# Variants of a nanobody against a DNA-binding protein

The target is a DNA-binding protein from Microbacteriaceae.

Target sequence: MTTAILDAVQVSPFLTEAQAASRLGVVPKTLRNWRSARTGPPALRLGRSVRYHIEGLDGWALEQTAA

Starting nanobody, numbered sequentially along the chain: EVQLLESGGGLVQAGDSLRLSCAASGRPISDYNSGWFRQAPGKEREFVAAIDRWVGLTYYADSVKGRFTISRDNAKNTVYLQMNSLKPEDTAIYYCAAARGGLYLGDISESDFDYWGQGTQVTVSS

The two are predicted to dock like this:
């Protein structure tokens, strides 16, 4: 009965910097360095924080392995 | 490398709509983050809109939010800027731009873009 309520919780496709770093297997500083160098996965500023769309993150990562 | 050619500019009245096109050649537009900038007489070039190459995330300057829409058609190798509810303040030369590097949506400047079109004039009369 209560399981359906928990399953309905929406998960944002926008990851925090820490979540994105964990997904790529790097530390958050690596993501910050990439942003400064105008490289790395697409990032979005949301207020004072940075977000990474999961599909953009994965698409970028795949291109790095294909090269 | 990639060459960009804007079209669709012209003279319109306040409240009108206009769609700009940016045709890419030499390379697929899908290889690039794309953006639109504009330069009004006597002013510096300013950011208008951007779309990322990976998922099509968009970002807009505050002055155009809700009125302008950037989009991309990879099959036609073209980026568009749909401009609705035009105001005299939108009068400018509009430039298409492309970037191969990373893009930080929300902190976009012209220095982030490597390739530029020649520009197309949009004039909005009262």

Every structure and every verdict on binding below is computed from a modeled interface, and none has been measured.

## D112→Q

The starting design is the first incumbent, the design each variant must beat. Is it true, as a colleague thinks, that replacing the binder's D112 with Q makes it bind the target more poorly?

Prediction: Yes, the colleague is right; binding is poorer, and the incumbent stays. D112 lies in CDR3, the third binding loop. Neither version is placed reliably on the target, so no contact can be compared. The substitution swaps a negative charge for a neutral amide of greater length, and either change could be the cause.

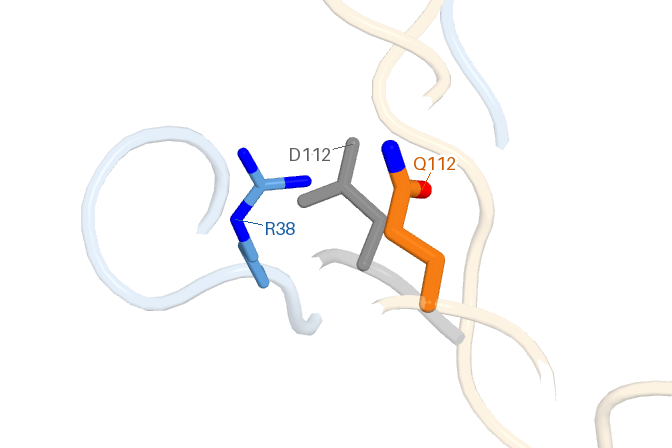
The D112→Q substitution, with the old side chain in gray, the new one in orange and target residue R38 in blue. The close-ups each come from a single predicted structure, whose polar contacts are dashed; the text follows the consensus of the predictions, so the two can differ.

## L57→N

Should we expect L57→N, in the binder's CDR2, to leave binding intact, or to change it?

Prediction: It changes binding for the worse, so L57 stays. Leucine is greasy and asparagine is polar, so a nonpolar contact may be lost here. That is only an inference, because the model gives no dependable pose before or after the substitution.

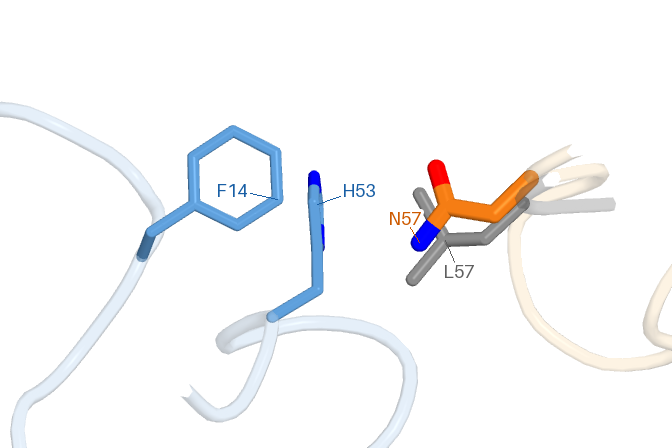
The L57→N substitution, with target residues F14 and H53.

## D112→E

This variant returns to position 112, but keeps the negative charge and adds length. Does it improve binding to the target?

Prediction: No, it is a regression, and D112 remains. Together with the Q variant, this suggests that charge alone does not satisfy the position, and that the shorter acid fits better. The pose is again too uncertain to show which contacts differ.

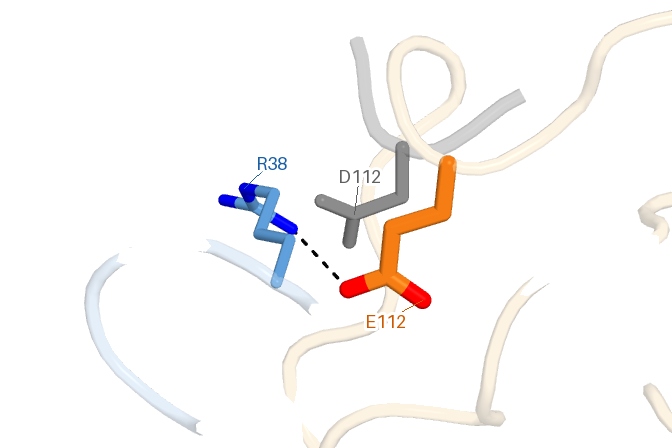
The D112→E substitution, with target residue R38.

## Y59→Q

Y59 sits at the end of the binder's CDR2. Is the colleague right to expect weaker binding when this large aromatic residue becomes the smaller, polar Q?

Prediction: No, binding is far stronger, and Y59→Q is carried forward into a new incumbent. The model now settles on a pose clear enough to read, yet Q59 itself makes no lasting contact with the target. The contacts therefore do not explain the gain. Relief from a bulky ring is possible, but unproven.

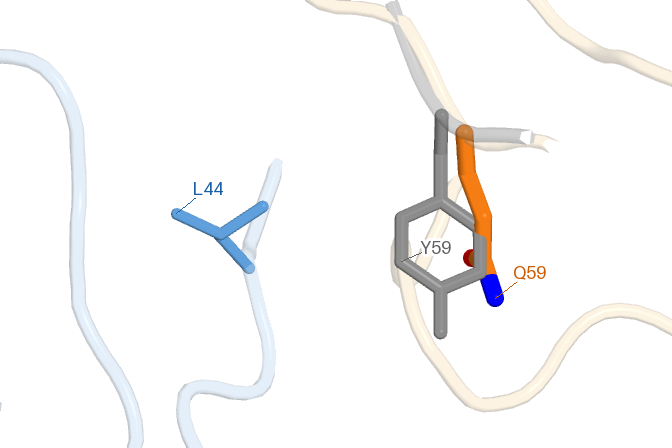
The Y59→Q substitution, with target residue L44.

## D112→A

In the new incumbent, D112 can be seen forming a salt bridge with the target's R38. Should removing nearly all of that side chain change binding?

Prediction: Yes, and much for the worse; the incumbent stands. Alanine has no charge to offer R38, and the reliable pose disappears with the salt bridge. The likely reason is that the arginine loses an acidic partner, which also agrees with the poorer result for neutral Q.

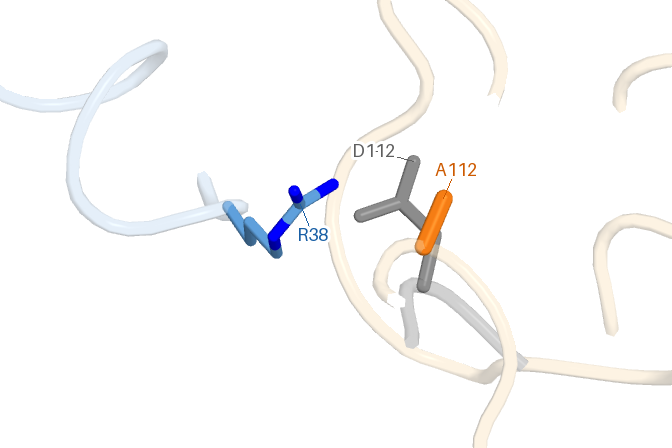
The D112→A substitution, with target residue R38.

## G102→A

G102 is in CDR3, where its backbone hydrogen-bonds to the backbone of the target's R38. Does adding a single methyl group improve binding?

Prediction: Yes, an improvement, and G102→A joins Y59→Q in the incumbent. The backbone hydrogen bond is gone, and the binder's Y104 no longer touches R38. In exchange, A102 rests against the target's P41 and P42. A small nonpolar side chain suits two prolines, which may outweigh the losses.

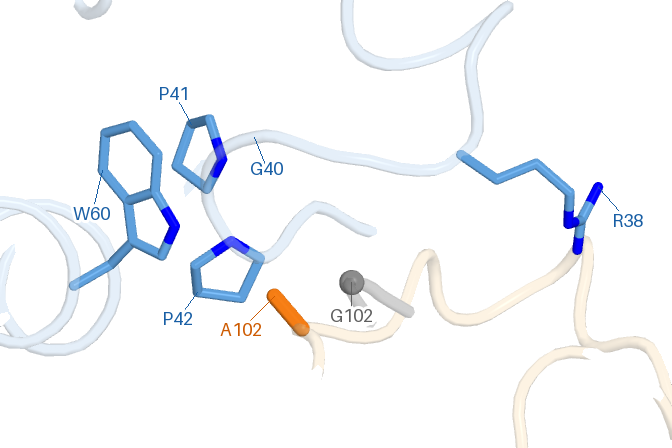
The G102→A substitution, with target residues R38, G40, P41, P42 and W60.

## A102→I

If a methyl group can sit against P41 and P42, what of a larger greasy side chain at the same place? The colleague thinks A102→I binds more poorly than the incumbent.

Prediction: The colleague is right, and the drop is large; A102 is kept. The model no longer finds a trustworthy pose, so the proline contacts cannot be traced. Isoleucine is as nonpolar as alanine but much bulkier, so the probable fault is size.

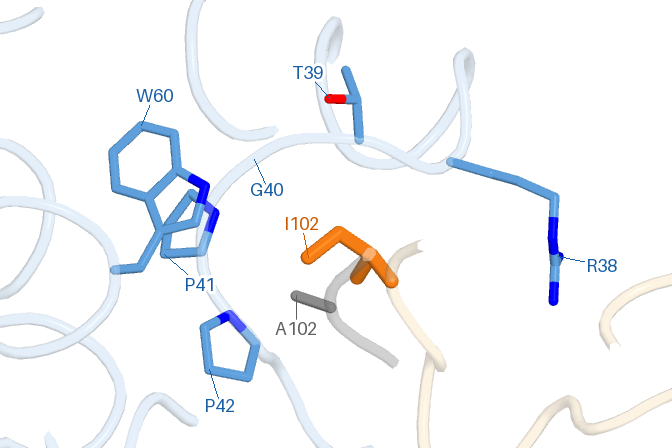
The A102→I substitution, with target residues R38, T39, G40, P41, P42 and W60.

## G106→K

The backbone of G106, in the binder's CDR3, hydrogen-bonds to the target's R45. Should G106→K leave binding intact?

Prediction: No, it changes binding much for the worse, and G106 stays. The confident pose is lost. Lysine brings both bulk and a positive charge close to an arginine, and either could be responsible; this one variant cannot separate them.

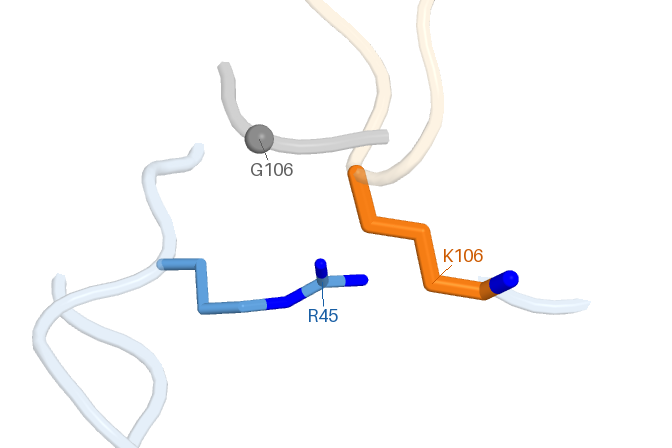
The G106→K variant laid onto the earlier design's pose, with target residue R45.

## D107→S

D107, also in CDR3, engages the target's R38 twice: its backbone makes a hydrogen bond, and its side chain makes a salt bridge. Is the shorter, uncharged S an improvement?

Prediction: No, a severe regression, and D107 remains. Serine cannot form the salt bridge, and no dependable pose survives. Loss of the negative charge is the natural suspect, although serine is also smaller.

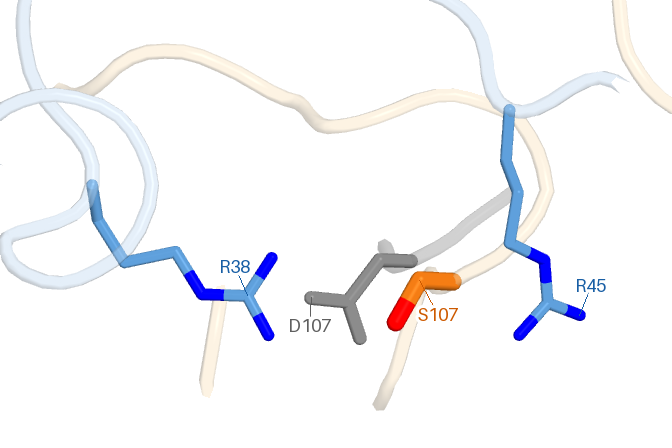
The D107→S substitution, with target residues R38 and R45.

## D31→T

D31 belongs to CDR1 and has no steady contact with the target. Does exchanging it for the neutral T weaken binding, as the colleague believes?

Prediction: No, binding is comparable, and the incumbent is left unchanged. T31 also stays clear of the target, which fits the flat result. Elsewhere, the binder's W54 gains a hydrogen bond to the target's E63 in this model, but no clear benefit follows.

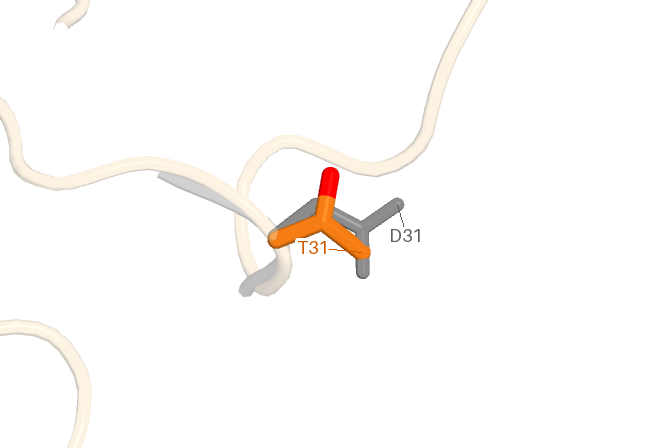
The D31→T substitution, with no target residue close enough to be drawn.

## Y104→M

Y104 is a CDR3 residue lying against five target residues: R35, A43, L44, R45 and V50. Methionine is also large and largely nonpolar. Should the switch matter?

Prediction: It matters a great deal, for the worse, and Y104 stays. M104 still touches all five residues, so the list of neighbors hides the difference; the missing aromatic ring is a plausible reason. The rest of the loop shifts too. A102 leaves P41 and P42 for T39 and regains a backbone hydrogen bond with R38, the backbone of D112 also bonds to R38, and L103 loses its backbone hydrogen bond with A43.

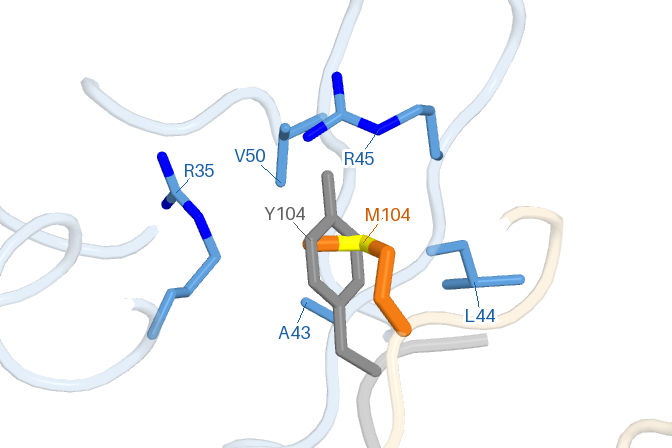
The Y104→M substitution, with target residues R35, A43, L44, R45 and V50.

## L105→Y

L105, next along CDR3, pairs through its backbone with the target's A43 and R45, while its side chain covers L44. Does a larger aromatic residue improve on it?

Prediction: No, a large regression, and L105 is retained. Y105 keeps every one of these contacts. What disappears is in CDR2, where the binder's L57 comes away from the target's F14 and H53. The extra bulk of tyrosine may disturb the fit at a distance, though the model does not prove it.

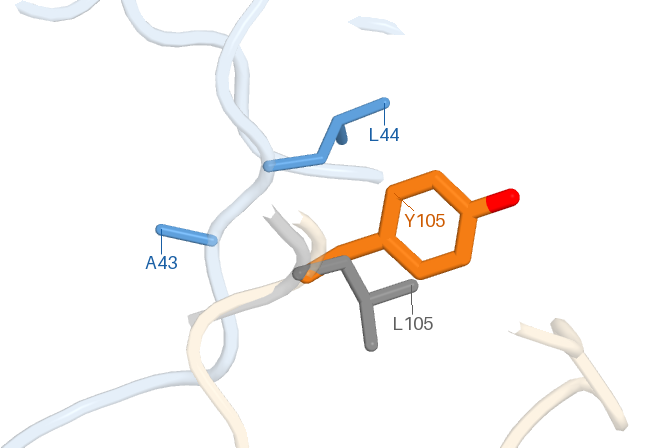
The L105→Y substitution, with target residues A43 and L44.

## D107→N

Asparagine is nearly the same size as aspartate but carries no charge, so it tests the charge at 107 more cleanly than serine did. Is binding poorer than the incumbent's, as the colleague thinks?

Prediction: Yes, far poorer, and D107 is kept. The backbone hydrogen bond to R38 survives, while the salt bridge vanishes. With size almost constant, the lost charge is the likeliest reason, in keeping with the serine result.

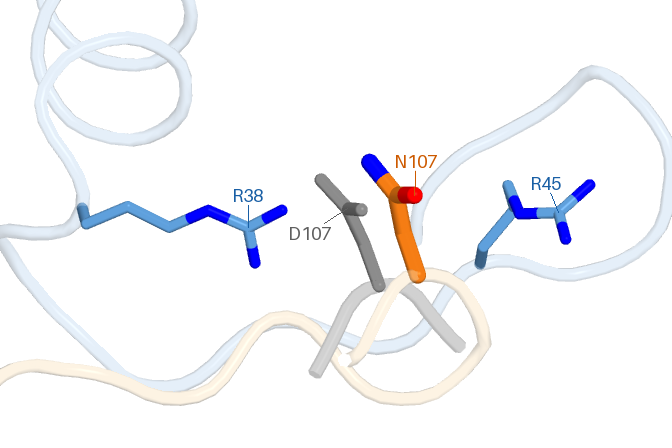
The D107→N substitution, with target residues R38 and R45.

## S111→D

S111 is in CDR3 and makes only marginal contact with the target's R38. Should a new negative charge here change binding?

Prediction: Yes, much for the worse, so S111 stays. D111 finds no steady partner on the target. Meanwhile A102 moves from P41 and P42 to T39, and L103 loses its backbone hydrogen bond with A43. An acid near an arginine evidently need not pair with it, and the added charge may upset the loop.

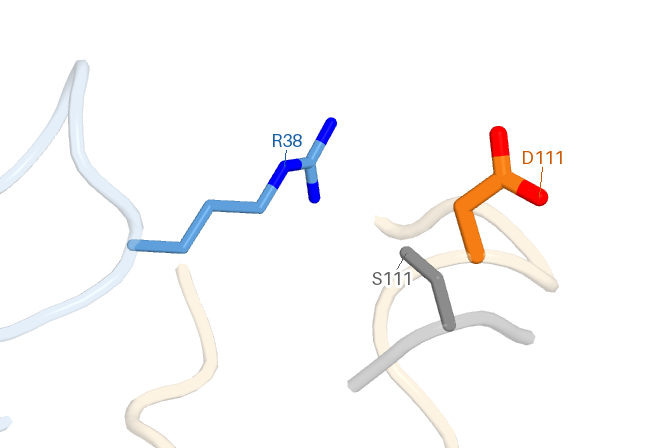
The S111→D substitution, with target residue R38.

## R53→K

R53, in the binder's CDR2, forms a salt bridge with the target's E63. Does trading one positive side chain for another improve binding?

Prediction: Yes, an improvement, and R53→K is carried forward alongside Y59→Q and G102→A. K53 makes the same salt bridge, so the recorded contacts do not account for the gain. They show only that the needed positive charge is preserved.

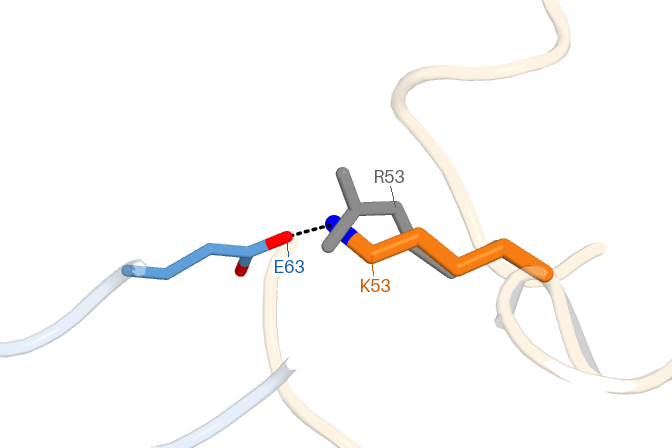
The R53→K substitution, with target residue E63.

## Y104→W

This variant keeps an aromatic residue at 104 but enlarges it. Does the colleague's expectation of poorer binding hold?

Prediction: It does, by a wide margin, and Y104 remains. W104 still meets the target's R35 and A43 but loses L44, R45 and V50. The larger ring system probably fits this site badly, so being aromatic is not enough.

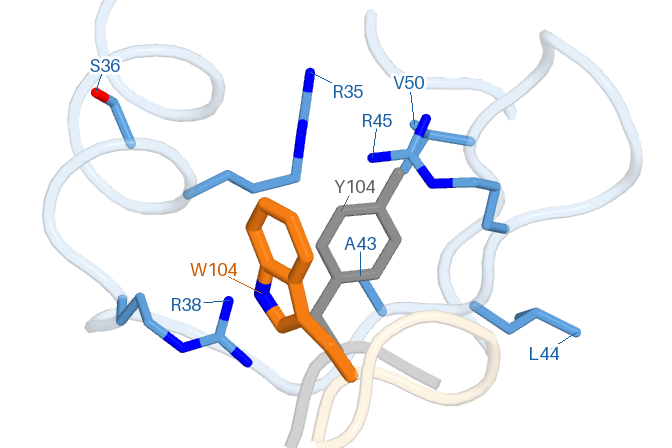
The Y104→W substitution, with target residues R35, S36, R38, A43, L44, R45 and V50.

## What this target wants from a binder

The overall best design is the last incumbent, the starting nanobody with Y59→Q, G102→A and R53→K. It is predicted to bind far better than the start, through an interface modeled with moderate confidence.

Final design: EVQLLESGGGLVQAGDSLRLSCAASGRPISDYNSGWFRQAPGKEREFVAAIDKWVGLTQYADSVKGRFTISRDNAKNTVYLQMNSLKPEDTAIYYCAAARGALYLGDISESDFDYWGQGTQVTVSS

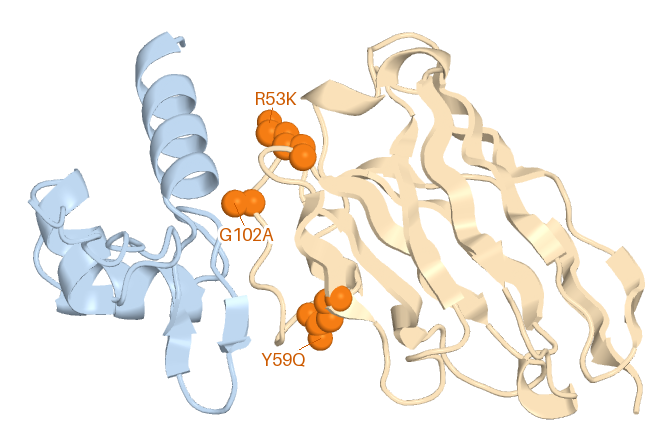
The whole final complex, with the target in pale blue, the binder in pale orange and the side chains that differ from the start as orange spheres.

The predictions favor a CDR3 that carries acids to the target's R38. Position 107 needs a negative charge, since both neutral replacements fail. Position 112 favors aspartate specifically, because even glutamate ranks lower. Extra acid is not automatically useful, as S111→D shows.

Between these charges, the loop needs a close fit. Position 102 favors a small nonpolar side chain against P41 and P42, with glycine weaker and isoleucine far too much. Position 104 favors tyrosine over both methionine and tryptophan, and 105 favors leucine over tyrosine. Glycine is preferred to lysine at 106, the only alternative tried there.

In CDR2, position 53 calls for a positive charge facing E63, with lysine preferred to arginine for reasons the contacts leave open. L57 meets F14 and H53 in the final model, consistent with the poorer result for asparagine. W54 lies against P42, G56, G59, W60 and E63, and V55 against H53 and E55; neither was varied, so their importance is untested. Glutamine at 59 helps greatly without touching the target, a reminder that a position outside the contacts can still matter.

What to avoid, then, is neutralizing the acids that face R38, crowding the tight parts of CDR3, and assuming that a preserved contact means preserved binding.